# Nanobody mutations against an AA1-like domain protein

The target, an AA1-like domain-containing protein from Pleosporales, offers a chemically mixed site. Loops bearing tryptophans and aspartates lie beside a short stretch of strand, so a binder must accommodate greasy rings, negative charge and backbone polar groups within one footprint. The binder here is a 125-residue nanobody (VHH), numbered sequentially along its chain. All structures and binding effects below are computed, not measured.

Target sequence: MQFSTILASTVLAFATGITAAPTPGQVTLRIFNDQSGINSEATIAADGKPNYITTIFANTAIGNAGFVGTSAQLVQFSDTTKCTLVNQNGWNWTIELDGRSKNFADLDGDVTKPIPTWIGGFTFQCSQA

Starting nanobody: QVQLVESGGGSVQAGGSLRLSCVASGDTSRIRTVGWFRQAPGKEREGVAALRLVSGITYYADSVKGRFTVSLDNAKNTVYLQMNSLKPEDTALYYCAAAKSPIRGTDLLNKYDYWGQGTQVTVSA

Structure prediction before any mutation:
């Protein structure tokens, strides 16, 4: 569908047998629920555009269990990757992640106690240099 | 730079109710906890209630459990303190405070980064 065209353009730019960068500008986020043991991943373009968690985690273990997590981790990224998880339900508080020093965050921010947090109202967005 | 403005204070008879509001403005993106504190004349400021914004977990001082409820109105950037069954001992200047850290419990004043000016609650016998 839409991603195949983008990937084809990238592949055509490197149509030879080099290790093509089949994911230039992509970031993968893993959401964990440490109480249930469930986790799953979603991949987005690092184009700065917001992505609803309910969309990108649809039909994943986290989504099928109701969009509840305790922590988040960047699992595919570059050193220049900068991401936020943004609460779209008022106050607009954010959780920052980056590819250099902060690729993991507790969603509630209390690193000593993982607390289940509903993230269905969040967006995830990333950019990179 | 977060500004907090309390409102809703006033005078009420014992057994009555009041609802305090704390409206936040400015860059709230790093706020994690909102707390309510009070200070009666001649006493030290004490924690009353706290709300963790991300998880929704609440904490209450023992003296107010079952009578006070903290809640969040995301659409208005507002945290409420509903105070029911008020007693003369609840008379105090009530403050809203916000912290950039997640806070457990009600009594960690030094962890709060932003404070409102307070709203007076007076409960007559």
């Amino acid at each position: 569908m839409q991603f195949s065209t983008i990937l084809a353009s990238t592949v055509l730019a490197f149509a030879t047998g080099i290790t093509a960068a089949p994911t230039p500008g992509q970031v993968t986020l893993r959401i964990f629920n440490d109480q249930s043991g469930i986790n799953s991943e979603a991949t987005i373009a690092a184009d700065g555009k917001p992505n609803y968690i309910t969309t990108i985690f649809a039909n994943t273990a986290i989504g099928n269990a109701g969009f509840v997590g305790t922590s988040a981790q960047l699992v595919q990224f570059s050193d220049t990757t900068k991401c936020t998880l943004v609460n779209q339900n008022g106050w607009n508080w954010t959780i920052e992640l980056d590819g250099r020093s902060k690729n993991f965050a507790d969603l509630d921010g209390d690193v000593t106690k993982p607390i289940p947090t509903w993230i269905g109202g969040f967006t995830f967005q990333c950019s990179q240099a | 730079q977060v500004q907090l403005v309390e409102s809703g204070g006033g005078s009420v008879q014992a057994g009555g109710s009041l609802r305090l509001s704390c409206v936040a403005s400015g860059d709230t993106s790093r706020i994690r906890t909102v707390g309510w504190f009070r200070q009666a004349p001649g006493k030290e400021r004490e924690g009353v209630a706290a709300l963790r914004l991300v998880s929704g977990i609440t904490y209450y001082a023992d003296s107010v459990k079952g009578r006070f409820t903290v809640s969040l109105d995301n659409a208005k950037n507002t945290v409420y303190l509903q105070m029911n069954s008020l007693k003369p001992e609840d008379t105090a200047l009530y403050y809203c405070a916000a912290a950039k850290s997640p806070i457990r419990g009600t009594d960690l004043l030094n962890k709060y980064d932003y404070w409102g000016q307070g709203t007076q609650v007076t409960v007559s016998a």

Each mutant is made from the running best and compared with it.

## V54→I

V54→I, in CDR2, is predicted to be beneficial. Valine rests against the target's W93 and T117. Isoleucine keeps W93 and trades T117 for I95 and D108, while the binder's neighbouring S55 picks up target I115. The extra carbon probably lets the side chain reach further into the nonpolar patch formed by W93 and I95. This mutant becomes the running best.

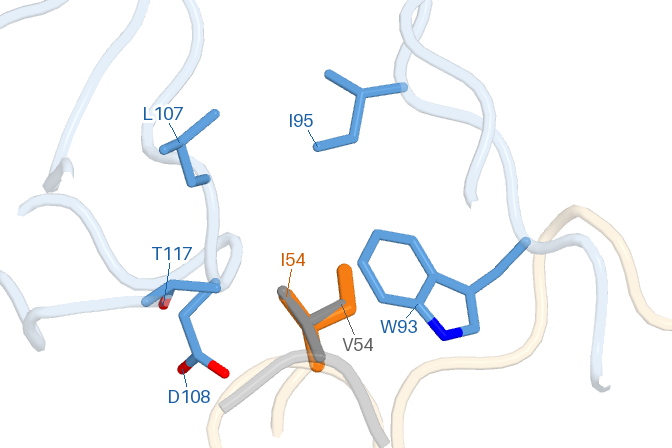
V54→I, with the old side chain in gray, the new one in orange, and target residues W93, I95, L107, D108 and T117 in blue. Here and below, any dashes link polar atoms that lie close in one sampled model; the text goes by what most predictions agree on, which may be fewer bonds.

## R32→S

The CDR1 mutation R32→S brings a large predicted loss. Arginine donates a hydrogen bond to the backbone of target T94, and with serine the complex can no longer be modelled with confidence. Serine is likely too short to supply that bond, and it also removes a positive charge facing an acidic site. R32 stays.

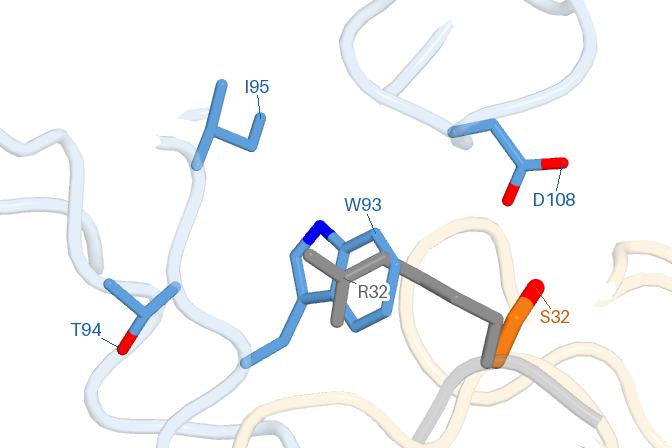
R32→S with target W93, T94, I95 and D108.

## S29→D

S29→D, also in CDR1, is predicted to be strongly deleterious. S29 pairs with target T94 through a hydrogen bond between the two main chains, and the aspartate mutant has no reliable bound arrangement. Any side chain but proline could in principle allow that bond, so the contact alone does not explain the result. A carboxylate may be hard to accommodate where the backbones approach so closely. Serine is retained.

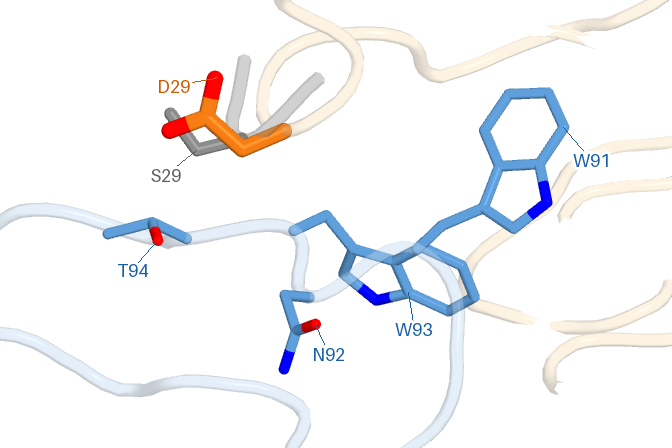
S29→D with target W91, N92, W93 and T94.

## V34→I

With V34→I in CDR1, the nanobody is a better predicted binder. Both side chains touch target W91, whose ring is surrounded by CDR1, CDR2 and framework residues. Nearby, the binder's N74 gains contact with W91 and I31 loses it. A slightly larger aliphatic group plausibly makes a snugger pocket for the tryptophan. I34 joins I54 in the running best.

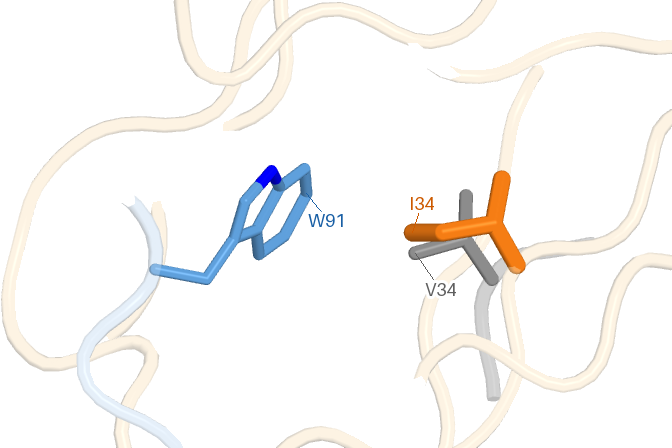
V34→I beside target W91.

## P102→V

P102→V, in CDR3, is predicted to be neutral. Proline lies against G109 and D110 in the target's acidic loop. Valine keeps only G109, while framework V79 comes into contact with target W91. The proline ring seems dispensable, but valine offers no evident advantage, and the running best is unchanged.

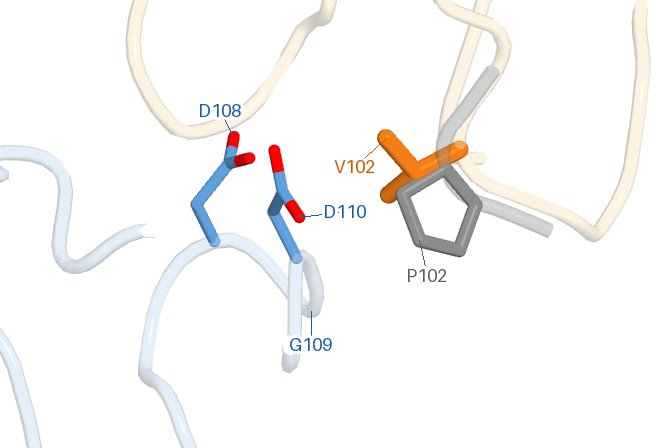
P102→V with target D108, G109 and D110.

## I34→F

I34→F gives a poorer predicted binder. Phenylalanine still meets target W91, but the binder's T28 loses its hydrogen bond to the W91 backbone, and framework L72 loses contact with target W93. The rigid ring probably overfills the pocket and shifts the tryptophan loop. With valine, isoleucine and phenylalanine compared, the middle size fares best, and I34 remains.

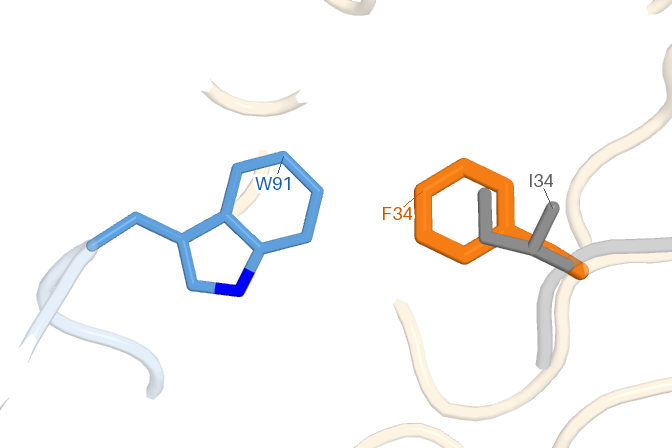
I34→F beside target W91.

## I54→M

The CDR2 mutation I54→M leaves predicted binding about the same. Methionine preserves isoleucine's contacts with target W93 and I95, lets go of D108 and extends to F122. The two residues that outdo valine here both reach I95, which suggests that covering it along with W93 matters more than the exact shape of the side chain. I54 is kept.

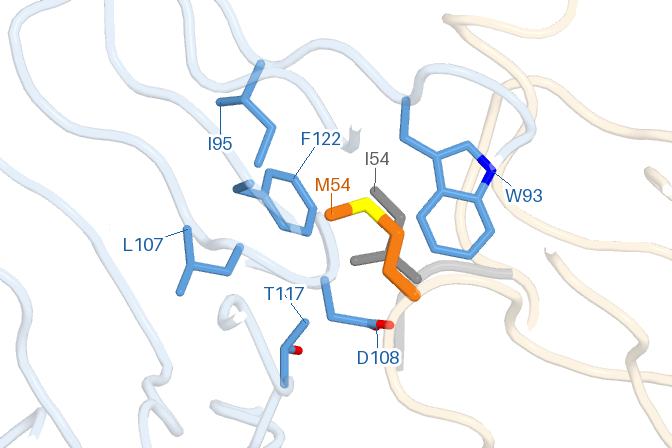
I54→M with target W93, I95, L107, D108, T117 and F122.

## I31→L

I31→L, in CDR1, yields a predicted gain. Isoleucine and leucine both only graze target W91 and W93, so the contacts do not account for the difference. Moving the branch away from the backbone might help the loop settle, but that is conjecture. L31 is carried forward.

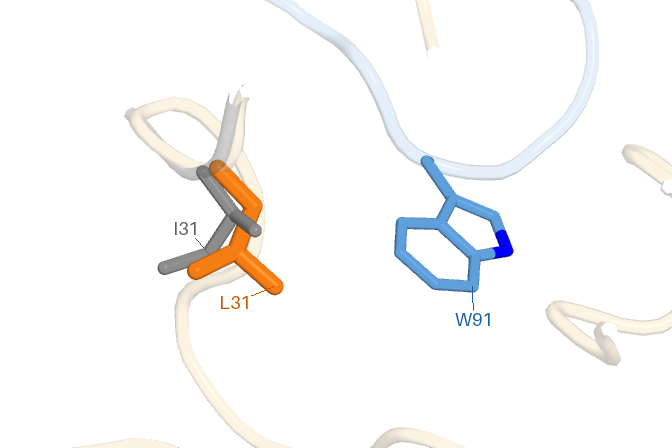
I31→L near target W91.

## L53→S, I57→L and P102→A

Made together, L53→S and I57→L in CDR2 and P102→A in CDR3 are predicted to be beneficial. L53 touches both target tryptophans, whereas serine touches only W93. Leucine at 57 sits on target I115 as isoleucine does, and alanine at 102 preserves proline's contacts with G109 and D110. Elsewhere, the binder's S55 loses a backbone hydrogen bond to target D108, and N77 loses its hydrogen bond to W91.

The changes in contact are all losses, so they do not explain the gain, and no single mutation can be credited. All three enter the running best.

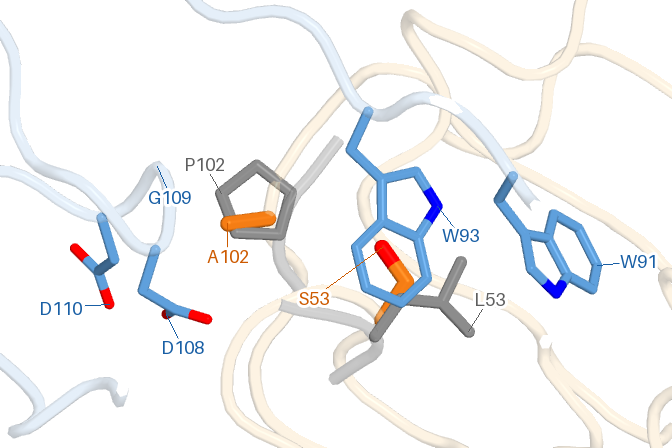
P102→A and L53→S with target W91, W93, D108, G109 and D110.

## S55→D

In CDR2, S55→D causes a large predicted loss. Serine hydrogen-bonds to target D108 and fits closely against both it and I115. The aspartate mutant cannot be placed confidently on the target. It replaces a small hydrogen-bond donor with a bulkier charged group, which probably fits this spot poorly, and repulsion from D108 may add to the cost. S55 stays.

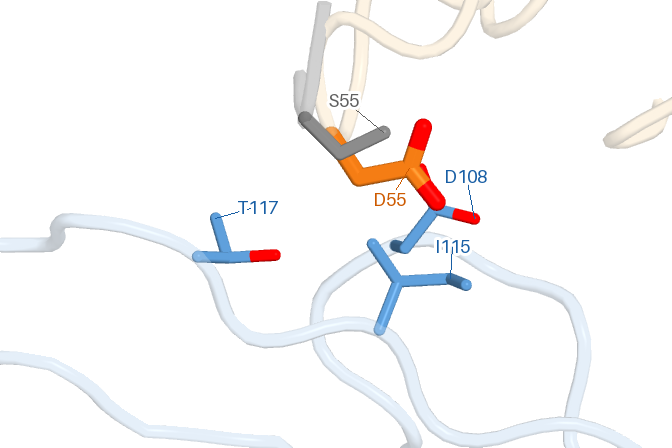
S55→D, laid onto the earlier design's pose, with target D108, I115 and T117.

## L31→N, R32→D and R104→G

The combination of L31→N and R32→D in CDR1 with R104→G in CDR3 is a far poorer predicted binder. In the running best, L31 now rests on target W91, and R32 bonds to the T94 backbone. R104 forms a salt bridge with target D110, hydrogen-bonds to T112 and lies along K113. No dependable complex emerges for the mutant.

The mutations remove a hydrophobic contact and make the binder more negative opposite an acidic surface. Losing R32 alone is already very costly in the serine mutant, so this result cannot show how much L31 or R104 contributes. None of the three is adopted.

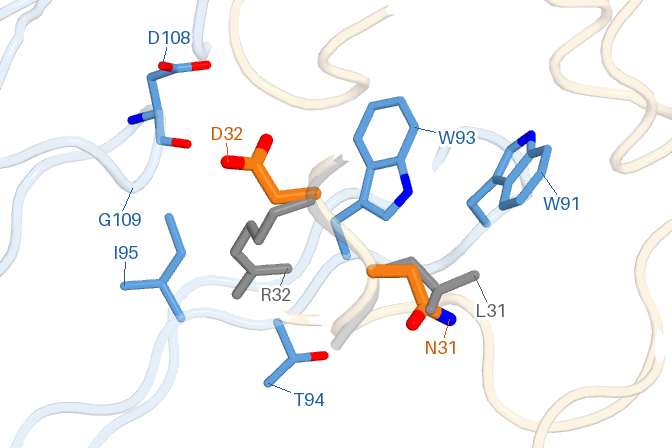
R32→D and L31→N, laid onto the earlier design's pose, with target W91, W93, T94, I95, D108 and G109.

## S55→K

S55→K is predicted to be highly deleterious. In place of serine's hydrogen bond to target D108 and its snug contact with I115, there is no trustworthy binding mode. Lysine could in principle pair with D108, yet either sign of charge fails here. The likelier requirement is a small, neutral side chain that can donate a hydrogen bond in little space. Serine again remains.

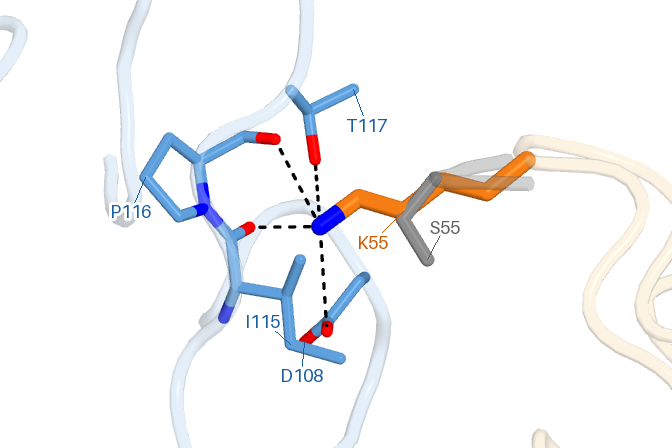
S55→K with target D108, I115, P116 and T117.

## L57→M

A predicted loss follows L57→M in CDR2. Both residues contact target I115, and the binder's S55 even regains its backbone hydrogen bond to D108, so the contacts give no clear reason. Branched leucine may cover I115 better than the more flexible methionine does. The running best keeps L57.

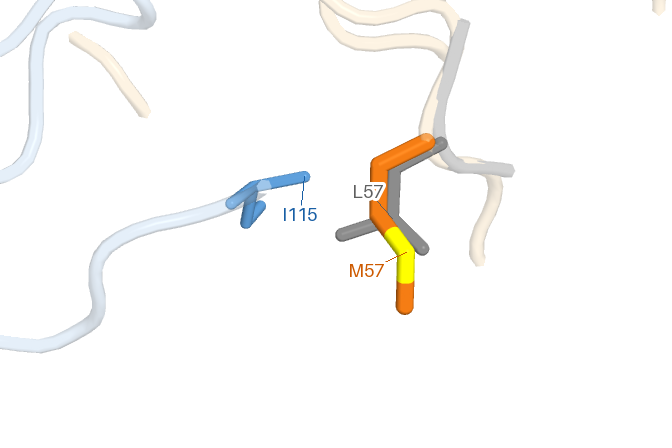
L57→M beside target I115.

## S53→E

S53→E, in CDR2, makes a much poorer predicted binder. Glutamate still touches target W93, as serine does, while framework N74 moves from W91 to N89. Both serine and leucine are accommodated at this position, so charge is a likelier cause than size. A carboxylate held against a tryptophan would give up water with little in return. The mutation is not kept.

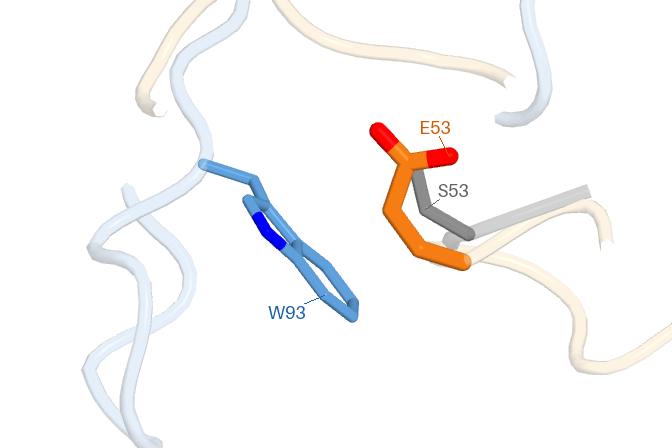
S53→E beside target W93.

## R30→D

The CDR1 mutation R30→D is predicted to be strongly deleterious. Arginine lies across target T94 and E96 and forms a salt bridge with E96. Aspartate makes no lasting contact with the target, and the binder's N74 also loses W91. Reversing the charge probably turns attraction to E96 into repulsion, while the shorter side chain gives up the packing along the strand. R30 is retained.

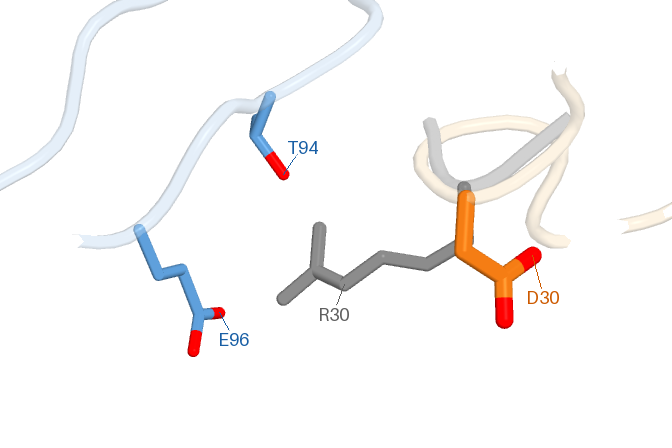
R30→D with target T94 and E96.

## The best design

The best design overall carries I31→L, V34→I, L53→S, V54→I, I57→L and P102→A. It is a far better predicted binder than the starting nanobody, although its modelled interface is only moderately confident.

Final nanobody: QVQLVESGGGSVQAGGSLRLSCVASGDTSRLRTIGWFRQAPGKEREGVAALRSISGLTYYADSVKGRFTVSLDNAKNTVYLQMNSLKPEDTALYYCAAAKSAIRGTDLLNKYDYWGQGTQVTVSA

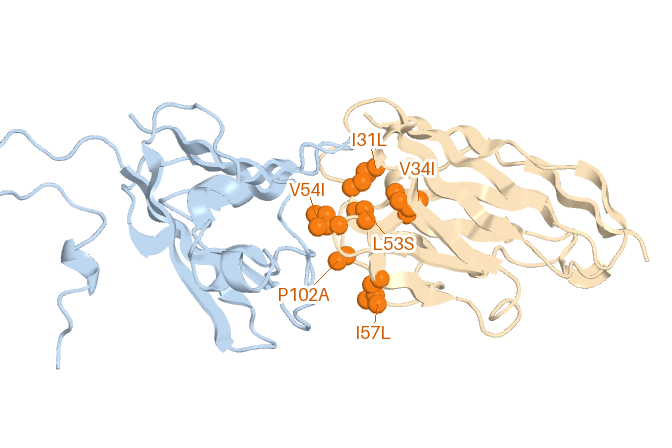
The whole final complex, with the target in pale blue, the binder in pale orange and the side chains that differ from the start as orange spheres.

## What this target wants from a binder

The predictions favor a close, largely aliphatic pocket around target W91, built from binder L31 and I34 with A24, T28 and framework L72, N74, N77 and V79. They favor isoleucine or methionine at binder position 54 to cover target W93 and I95, and leucine over methionine at 57 against I115.

Along the target's strand, the predictions favor keeping CDR1's polar contacts: S29 and R32 bonding to the T94 backbone, and R30 pairing with E96. At the acidic loop, they favor a small neutral donor, S55, beside D108. The binder's R52 forms salt bridges with D108 and D110, and R104 with D110, though neither is tested alone. Position 102 appears to tolerate several small nonpolar residues.

The changes to avoid, by these predictions, are acidic side chains at binder positions 29, 30, 53 and 55, lysine at 55, removal of R32, and a ring as large as phenylalanine at 34.